# Fitting a minibinder to a Bacteroidales response regulatory domain

The site on this response regulatory domain-containing protein from Bacteroidales poses a mixed chemical problem. Leucines, an isoleucine and a tyrosine offer a greasy helical surface beside a proline- and phenylalanine-bearing loop, but charged and amide side chains lie among them. A binder has to cover the hydrocarbon without stranding those polar groups.

Target sequence: MPVKSNNISETNKICIADEEPLISELMQYNLEQAGYKVSVYHTTSEAMDSELTNFDLYIIDVMMENKEGFELARYLKQNLETLHTPLIFCSSRNNEDDVINGLDLGADDYILKPFAMKELVARVNSLMRRRRITLNKSIG

Starting 84-residue minibinder: MVEDLSDEEIDRLIEEQFEEYRREHGNILTPEQEEKGKKLARKLLKQDPGLDPDEVRLLFDAIFGEGDLSPAFYRARERRRRRR

Structure prediction before any mutation:
């Protein structure tokens, strides 16, 4: 395996906003093994202080900080610079209103905890592949 | 700290789990990926050194991407704490 092939081919940055340190570190580890660069934020305030426009995909726990994850997602979907960036909602609850609200906000996927980390990675791979195709079409 | 895993027990568990993974799946992790996984496992085990064997298995399943930290894992952890 080439030492730098993952670094050269990996231009995709992921933002995880999830208040549970254990889950977020496991997501980060598994996504980094898949070749992604991952930033983890445990509060919406921390995520908002980052350069949100520099990410290629967001993973947001919608229930974090008593549903403030929805507000972060709404902010991203109302901003022209981040509106088209893929967004996955994760939640530890199967609340029908929250799923409907997430899809109405334009989330690209909604994942209920518990899930296998391989499933998360597969969903991220799919969305990132579509993003790369979309960005490449802007040339032609 | 009568029921807490010692640092030596933690290191042995980690080495055993990663050796078993290599035996079952081959050397699919790079040395860097393996080292990061071991550091994560150590951090998680030190945060709750009273995990029982089933909870330890669930932790390593999640590290290897085979499982998740499900509500069942949290319930097992809470049962362990209550037995004390």

Nothing here is measured: the structures are predictions, and every verdict on binding is inferred from them. All mutations are in the binder, and each mutant is compared with the baseline, the best design so far.

## G37I + L40Y

In binder helix 2, Gly37 grazes target Tyr29, while Leu40 rests on target Glu25, Leu26 and Tyr29. Enlarging both gives a predicted loss. No reliable binding mode emerges; crowding around Tyr29 is plausible, though either mutation could be responsible.

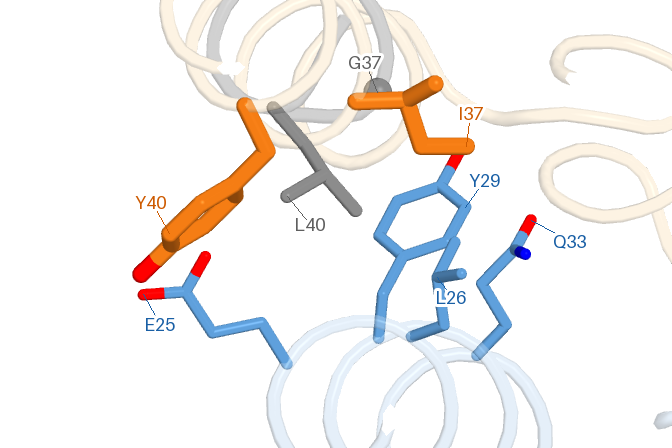
L40Y and G37I laid onto the baseline pose near target Glu25, Leu26 and Tyr29, with old side chains gray, new ones orange and target residues blue. The close-ups each come from a single predicted structure, whose polar contacts are dashed; a bond that most other predictions lack is treated as absent in the text.

## G65W + D68W + P71L

Binder loop residue Gly65 hydrogen-bonds to target Lys118, backbone to backbone. Asp68 lies against target Pro114 and Phe115, and Pro71, in helix 4, against Pro114. The result is a predicted loss, with the binder's placement uncertain. Two tryptophans may overfill this loop, and replacing glycine and proline could reshape it.

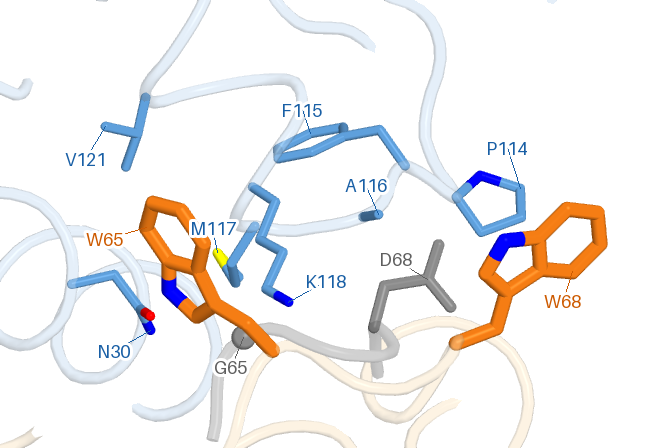
D68W and G65W overlaid on the baseline pose beside target Pro114, Phe115 and Lys118.

## I63E + P71L + Y74F

Ile63, in binder helix 3, packs against target Tyr29; Pro71 meets target Pro114, and Tyr74 brushes target Leu22 and Ile23. This mutant shows a predicted loss and no dependable pose. A carboxylate replacing hydrocarbon beside Tyr29 is one suspect.

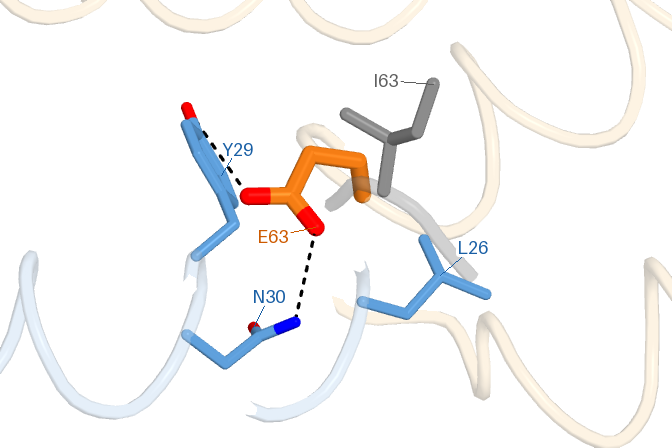
I63E with target Leu26, Tyr29 and Asn30.

## L29K + E66R + D68V

All three sit in binder loops. Leu29 skims target Tyr29 and Gln33, Glu66 forms a salt bridge with target Lys118, and Asp68 contacts target Pro114 and Phe115. Together they bring a large predicted gain and become the baseline.

Lys29 packs on target Gln33, Val68 covers Phe115 and Ala116, and the backbone of binder Ala62 picks up a hydrogen bond to target Asn30. Arg66 hardly reaches Lys118, so the gain comes despite a broken salt bridge. Valine probably suits this nonpolar patch better than aspartate, but its share is not isolated.

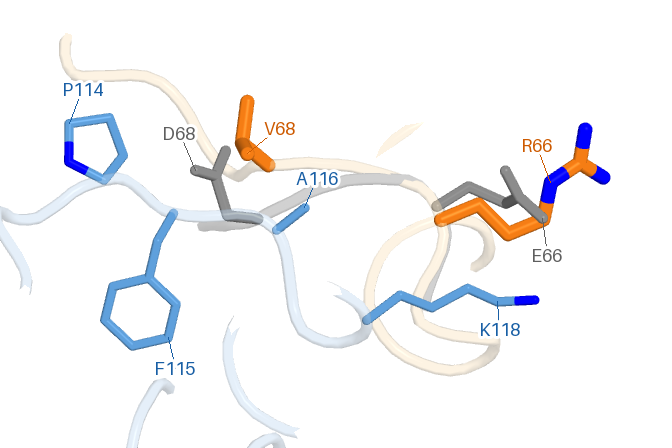
D68V and E66R beside target Pro114, Phe115, Ala116 and Lys118.

## I63W

Binder Ile63 now nestles against target Leu26 and Tyr29. Tryptophan alone causes a large predicted loss. The complex no longer models convincingly, which suggests that hydrophobicity is not enough here and the indole is the wrong size or shape.

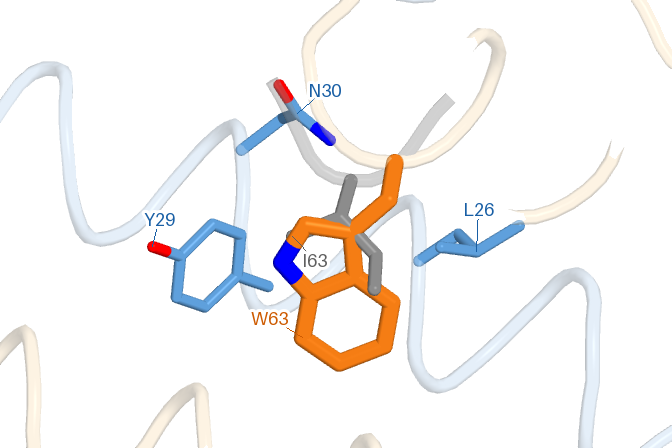
I63W with target Leu26, Tyr29 and Asn30.

## Y74Q

Tyr74, in binder helix 4, leans on target Leu22 in this baseline. Glutamine yields a predicted gain and is carried forward. It packs against target Ile23 instead, and binder Val68 adds contact with target Pro114. A slimmer, flexible side chain may let this end of the binder settle better than a ring does.

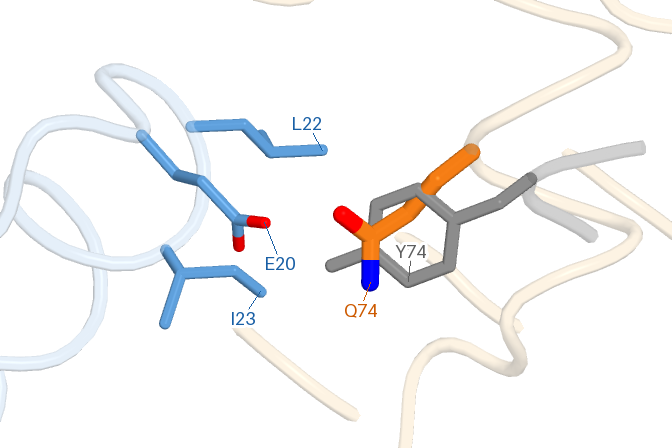
Y74Q near target Glu20, Leu22 and Ile23.

## A62M

Ala62, in binder helix 3, sits on target Leu26. Lengthening it to methionine produces a predicted loss. Met62 keeps that contact and bonds to target Asn30 through its backbone, while binder Leu69 reaches target Ile23. However, binder Ile63 gives up its backbone hydrogen bond to Asn30, and Arg77 leaves target Leu22. The extra bulk seems to nudge the binder out of its seat.

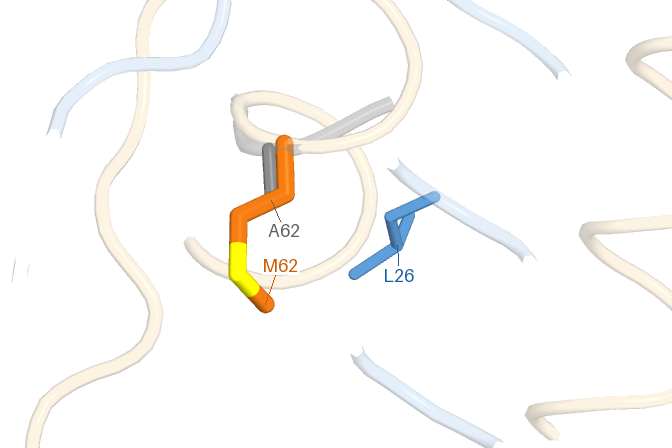
A62M against target Leu26.

## K43R + R66E + R77V

Binder Lys43, in helix 2, both packs and ion-pairs with target Glu25. Arg66 is barely within reach of target Lys118, and Arg77, in helix 4, lies on target Leu22. A large predicted loss follows.

Arg43 and Glu66 both make salt bridges, but Val77 has no stable partner and the binder shifts. Contacts appear elsewhere, including on target Pro114, while binder Ala62 and Ile63 lose their hold on target Leu26, Tyr29 and Asn30. Ion pairs apparently cannot replace that central fit.

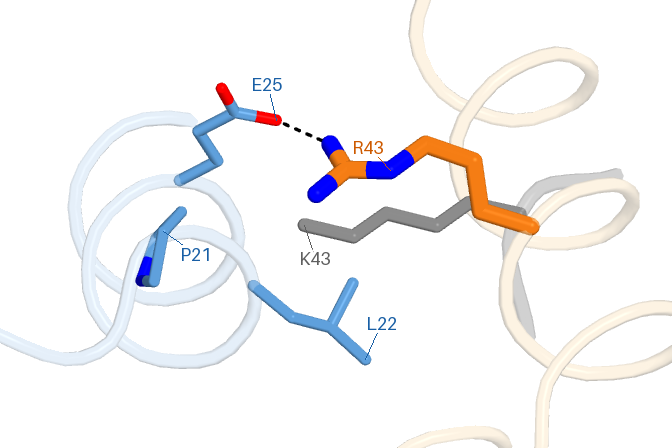
K43R near target Pro21, Leu22 and Glu25, with the old binder laid onto the new pose.

## D54E + A62M + R66E

Asp54, in binder helix 3, has no consistent target partner; Ala62 touches target Leu26, and Arg66 grazes target Lys118. The combination comes out as a predicted loss. Glu54 stays unengaged, Met62 remains on Leu26 and Glu66 pairs with Lys118. As with A62M alone, binder Ile63 drops its bond to target Asn30, and the salt bridge offers no rescue.

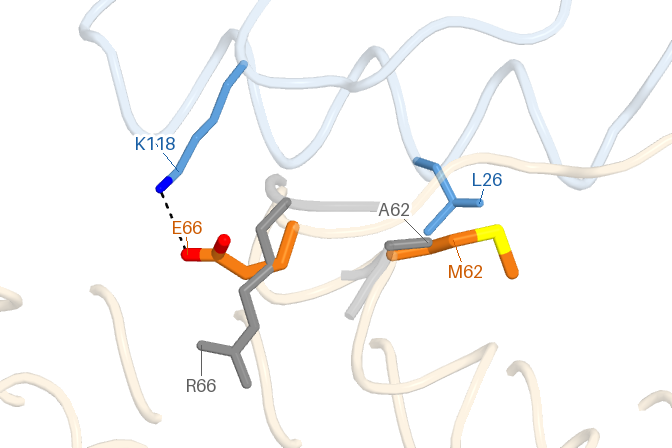
A62M and R66E with target Leu26 and Lys118.

## K43R + A62M

Binder Lys43 lies along target Glu25 and pairs with its charge, while Ala62 meets target Leu26. Again there is a predicted loss. Arg43 retains the salt bridge without the packing, Met62 stays on Leu26, and the bond from binder Ile63 to target Asn30 disappears. Methionine alone could account for the result.

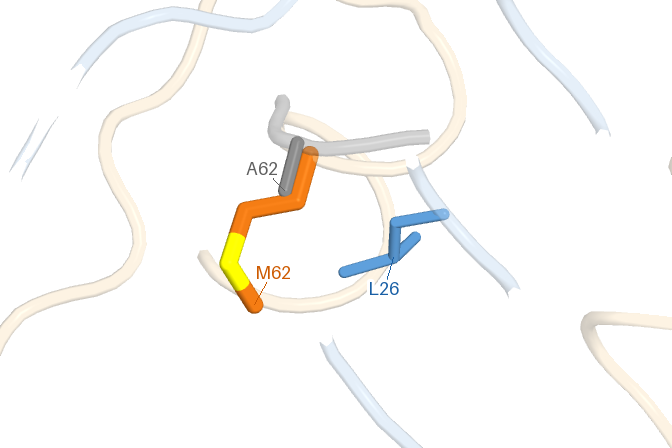
A62M beside target Leu26.

## L40H + F64Q + Q74K

Binder Leu40 packs on target Tyr29, Phe64 in helix 3 lightly touches target Asn30 and Lys118, and Gln74 rests on target Ile23. The predicted loss is large, and no trustworthy pose remains. Polar replacements for leucine and phenylalanine may weaken the interface or the binder's own core.

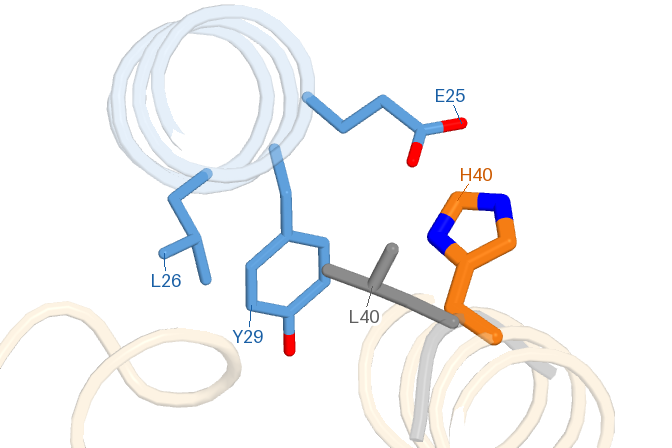
L40H superposed on the baseline pose near target Glu25, Leu26 and Tyr29.

## G37Q + R66E

Binder Gly37 and Arg66 make only glancing contact, with target Tyr29 and Lys118 respectively. Changing them leads to a large predicted loss. The binder cannot be placed with confidence. Since other designs dock with Glu66, suspicion falls on adding a side chain at 37.

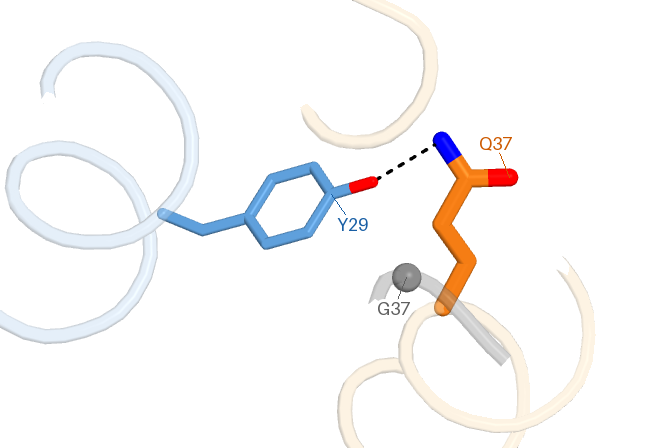
G37Q next to target Tyr29.

## L44Y + A62S + Q74K

Leu44, in binder helix 2, covers target Leu22, while Ala62 and Gln74 contact target Leu26 and Ile23. This mutant suffers a large predicted loss.

Tyr44 keeps Leu22 and hydrogen-bonds to target Glu25 and the backbone of Pro21 and Leu22. Ser62 holds Leu26 and makes a backbone bond to target Asn30, but Lys74 disengages. Binder Ile63 and Gly65 lose their backbone bonds to target Asn30 and Lys118. The new hydrogen bonds may come at the expense of better-placed ones.

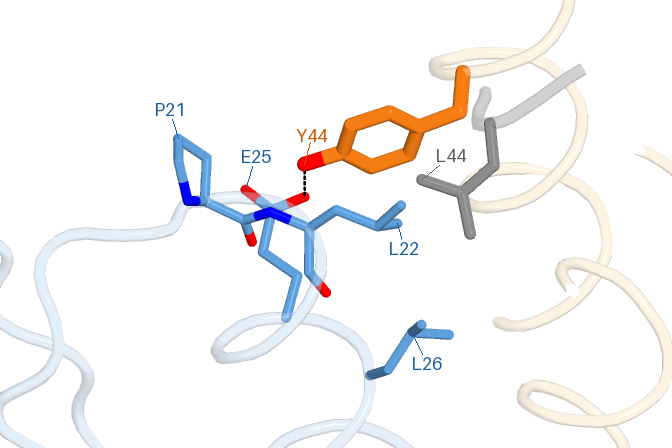
L44Y among target Pro21, Leu22, Glu25 and Leu26.

## K29E + Q74M

Binder Lys29 by now only brushes target Gln33, and Gln74 packs on target Ile23. The pair delivers a predicted gain and becomes the baseline. Glu29 stays peripheral, skimming target Tyr29 and Gln33, whereas Met74 spreads across target Glu20, Leu22 and Ile23. Methionine, flexible like glutamine but nonpolar, is the likelier contributor, though the charge reversal is not tested separately.

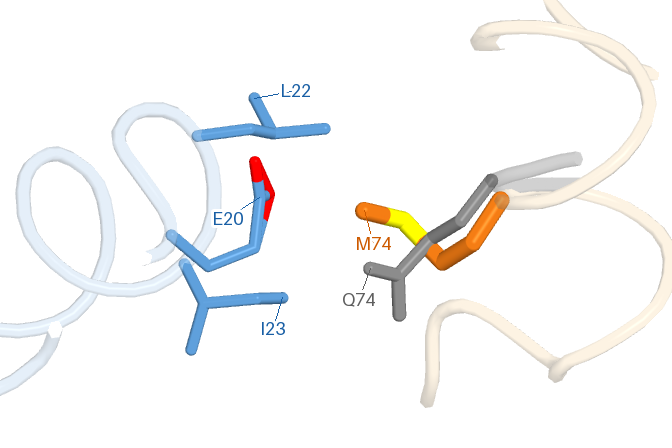
Q74M with target Glu20, Leu22 and Ile23.

## G37D + I63L

Binder Gly37 lies just at the edge of target Tyr29, while Ile63 packs on that ring and bonds through its backbone to target Asn30. The outcome is a large predicted loss. Asp37 hydrogen-bonds to Tyr29, but Leu63 keeps only a faint contact with target Leu26, which binder Ala62 leaves. Either the aspartate or leucine's different branching could unseat helix 3.

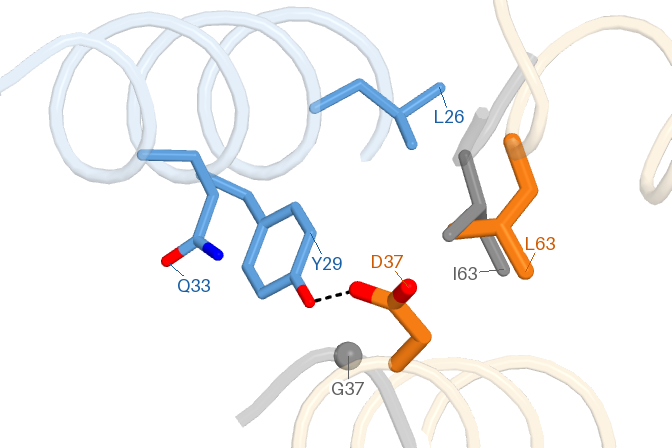
G37D and I63L around target Leu26, Tyr29 and Gln33.

## G37W + I63L + M74R

Binder Gly37 and Ile63 flank target Tyr29, and Met74 covers target Glu20, Leu22 and Ile23. These mutations incur a large predicted loss, leaving no credible binding mode. Bulk beside Tyr29 and a charge over the aliphatic patch are both possible causes.

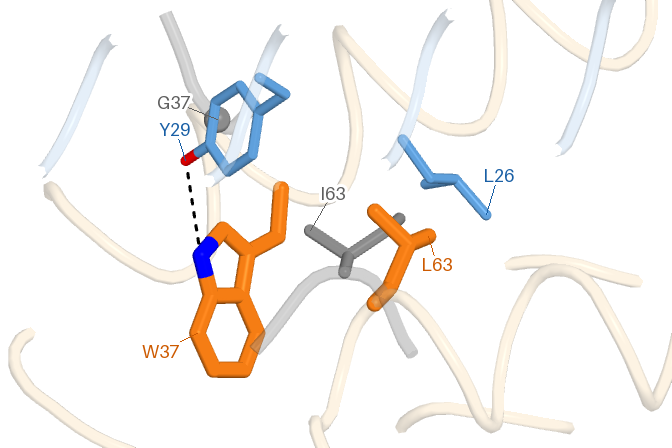
G37W and I63L near target Leu26 and Tyr29.

## L40I + K43R + A62L

Binder Leu40 contacts target Glu25 and Tyr29, Lys43 packs and pairs with Glu25, and Ala62 faces target Leu26. Here too the predicted loss is large. Ile40 and Leu62 keep the same partners, Arg43 keeps only the salt bridge, and binder Leu69 adds target Ile23. Such modest changes in contact do not explain the size of the drop.

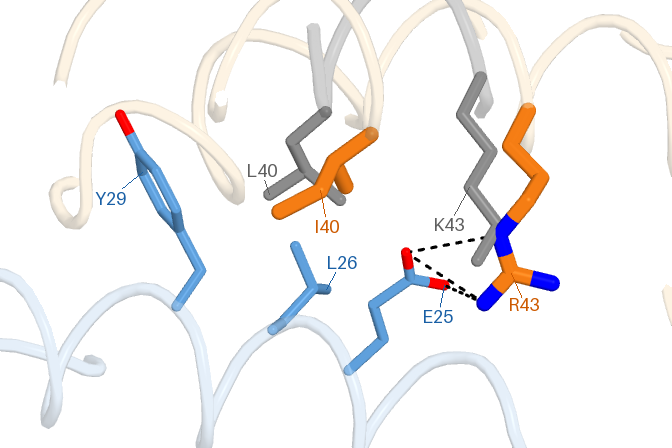
L40I and K43R with target Glu25, Leu26 and Tyr29.

## A62Y

The methyl group of binder Ala62 rests on target Leu26. Tyrosine in its place means a large predicted loss. Yet Tyr62 keeps Leu26, reaches target Met117 and hydrogen-bonds to the backbone of target Phe115. Those contacts give no reason for the loss; perhaps accommodating the ring strains an otherwise close fit.

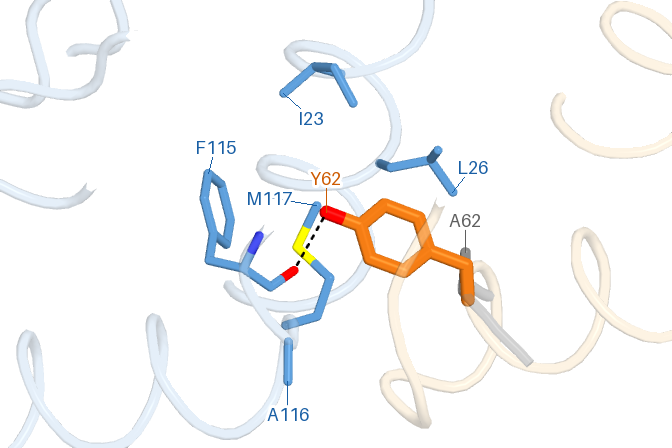
A62Y among target Leu26, Phe115 and Met117.

## Q33G + I63Y

Gln33, in binder helix 2, packs and hydrogen-bonds with the target's own Gln33, while binder Ile63 engages target Tyr29 and Asn30. Replacing both ends in a large predicted loss, without a well-defined pose. Glycine removes a bonding side chain and may loosen the helix, while tyrosine may fit as poorly as tryptophan.

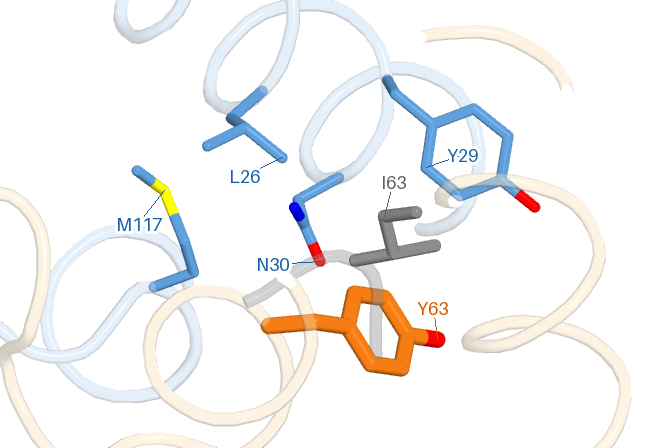
I63Y beside target Leu26, Tyr29 and Asn30.

## The final design

The best design is the K29E + Q74M mutant, which differs from the start by L29E + E66R + D68V + Y74M. It represents a large predicted gain overall, and its interface is confidently modelled.

Final sequence: MVEDLSDEEIDRLIEEQFEEYRREHGNIETPEQEEKGKKLARKLLKQDPGLDPDEVRLLFDAIFGRGVLSPAFMRARERRRRRR

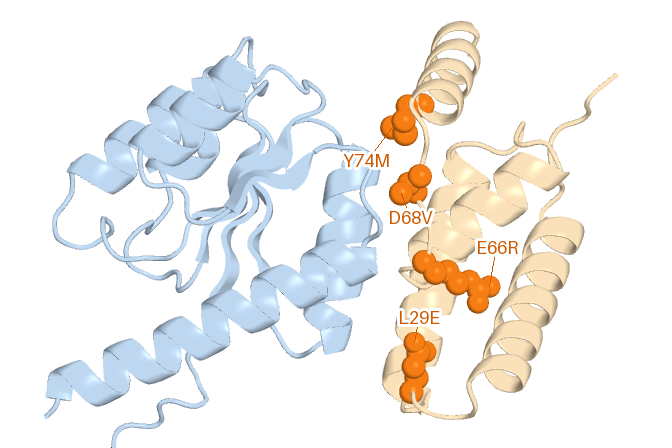
The final complex, with the target pale blue, the binder pale orange and side chains that differ from the start as orange spheres.

## What this target wants

The predictions favor a close fit over target Leu26 and Tyr29: alanine at binder position 62, isoleucine at 63 with its backbone bonded to target Asn30, leucine at 40 and glycine at 37. Every mutant altering these positions loses, although only 62 and 63 are tested alone.

Around that center, they favor nonpolar side chains of moderate size: Val68 on target Pro114 through Ala116, flexible Met74 across target Glu20, Leu22 and Ile23, and Leu44 and Leu69 on Leu22, joined there by Arg77. The retained polar anchors are binder Gln33 with target Gln33, Lys43 with target Glu25, and the Gly65 backbone with target Lys118. A salt bridge to Lys118 appears dispensable.

The predictions argue against bulky rings at 62 or 63, added side chains at 37, and new hydrogen bonds or ion pairs that come at the cost of the central packing.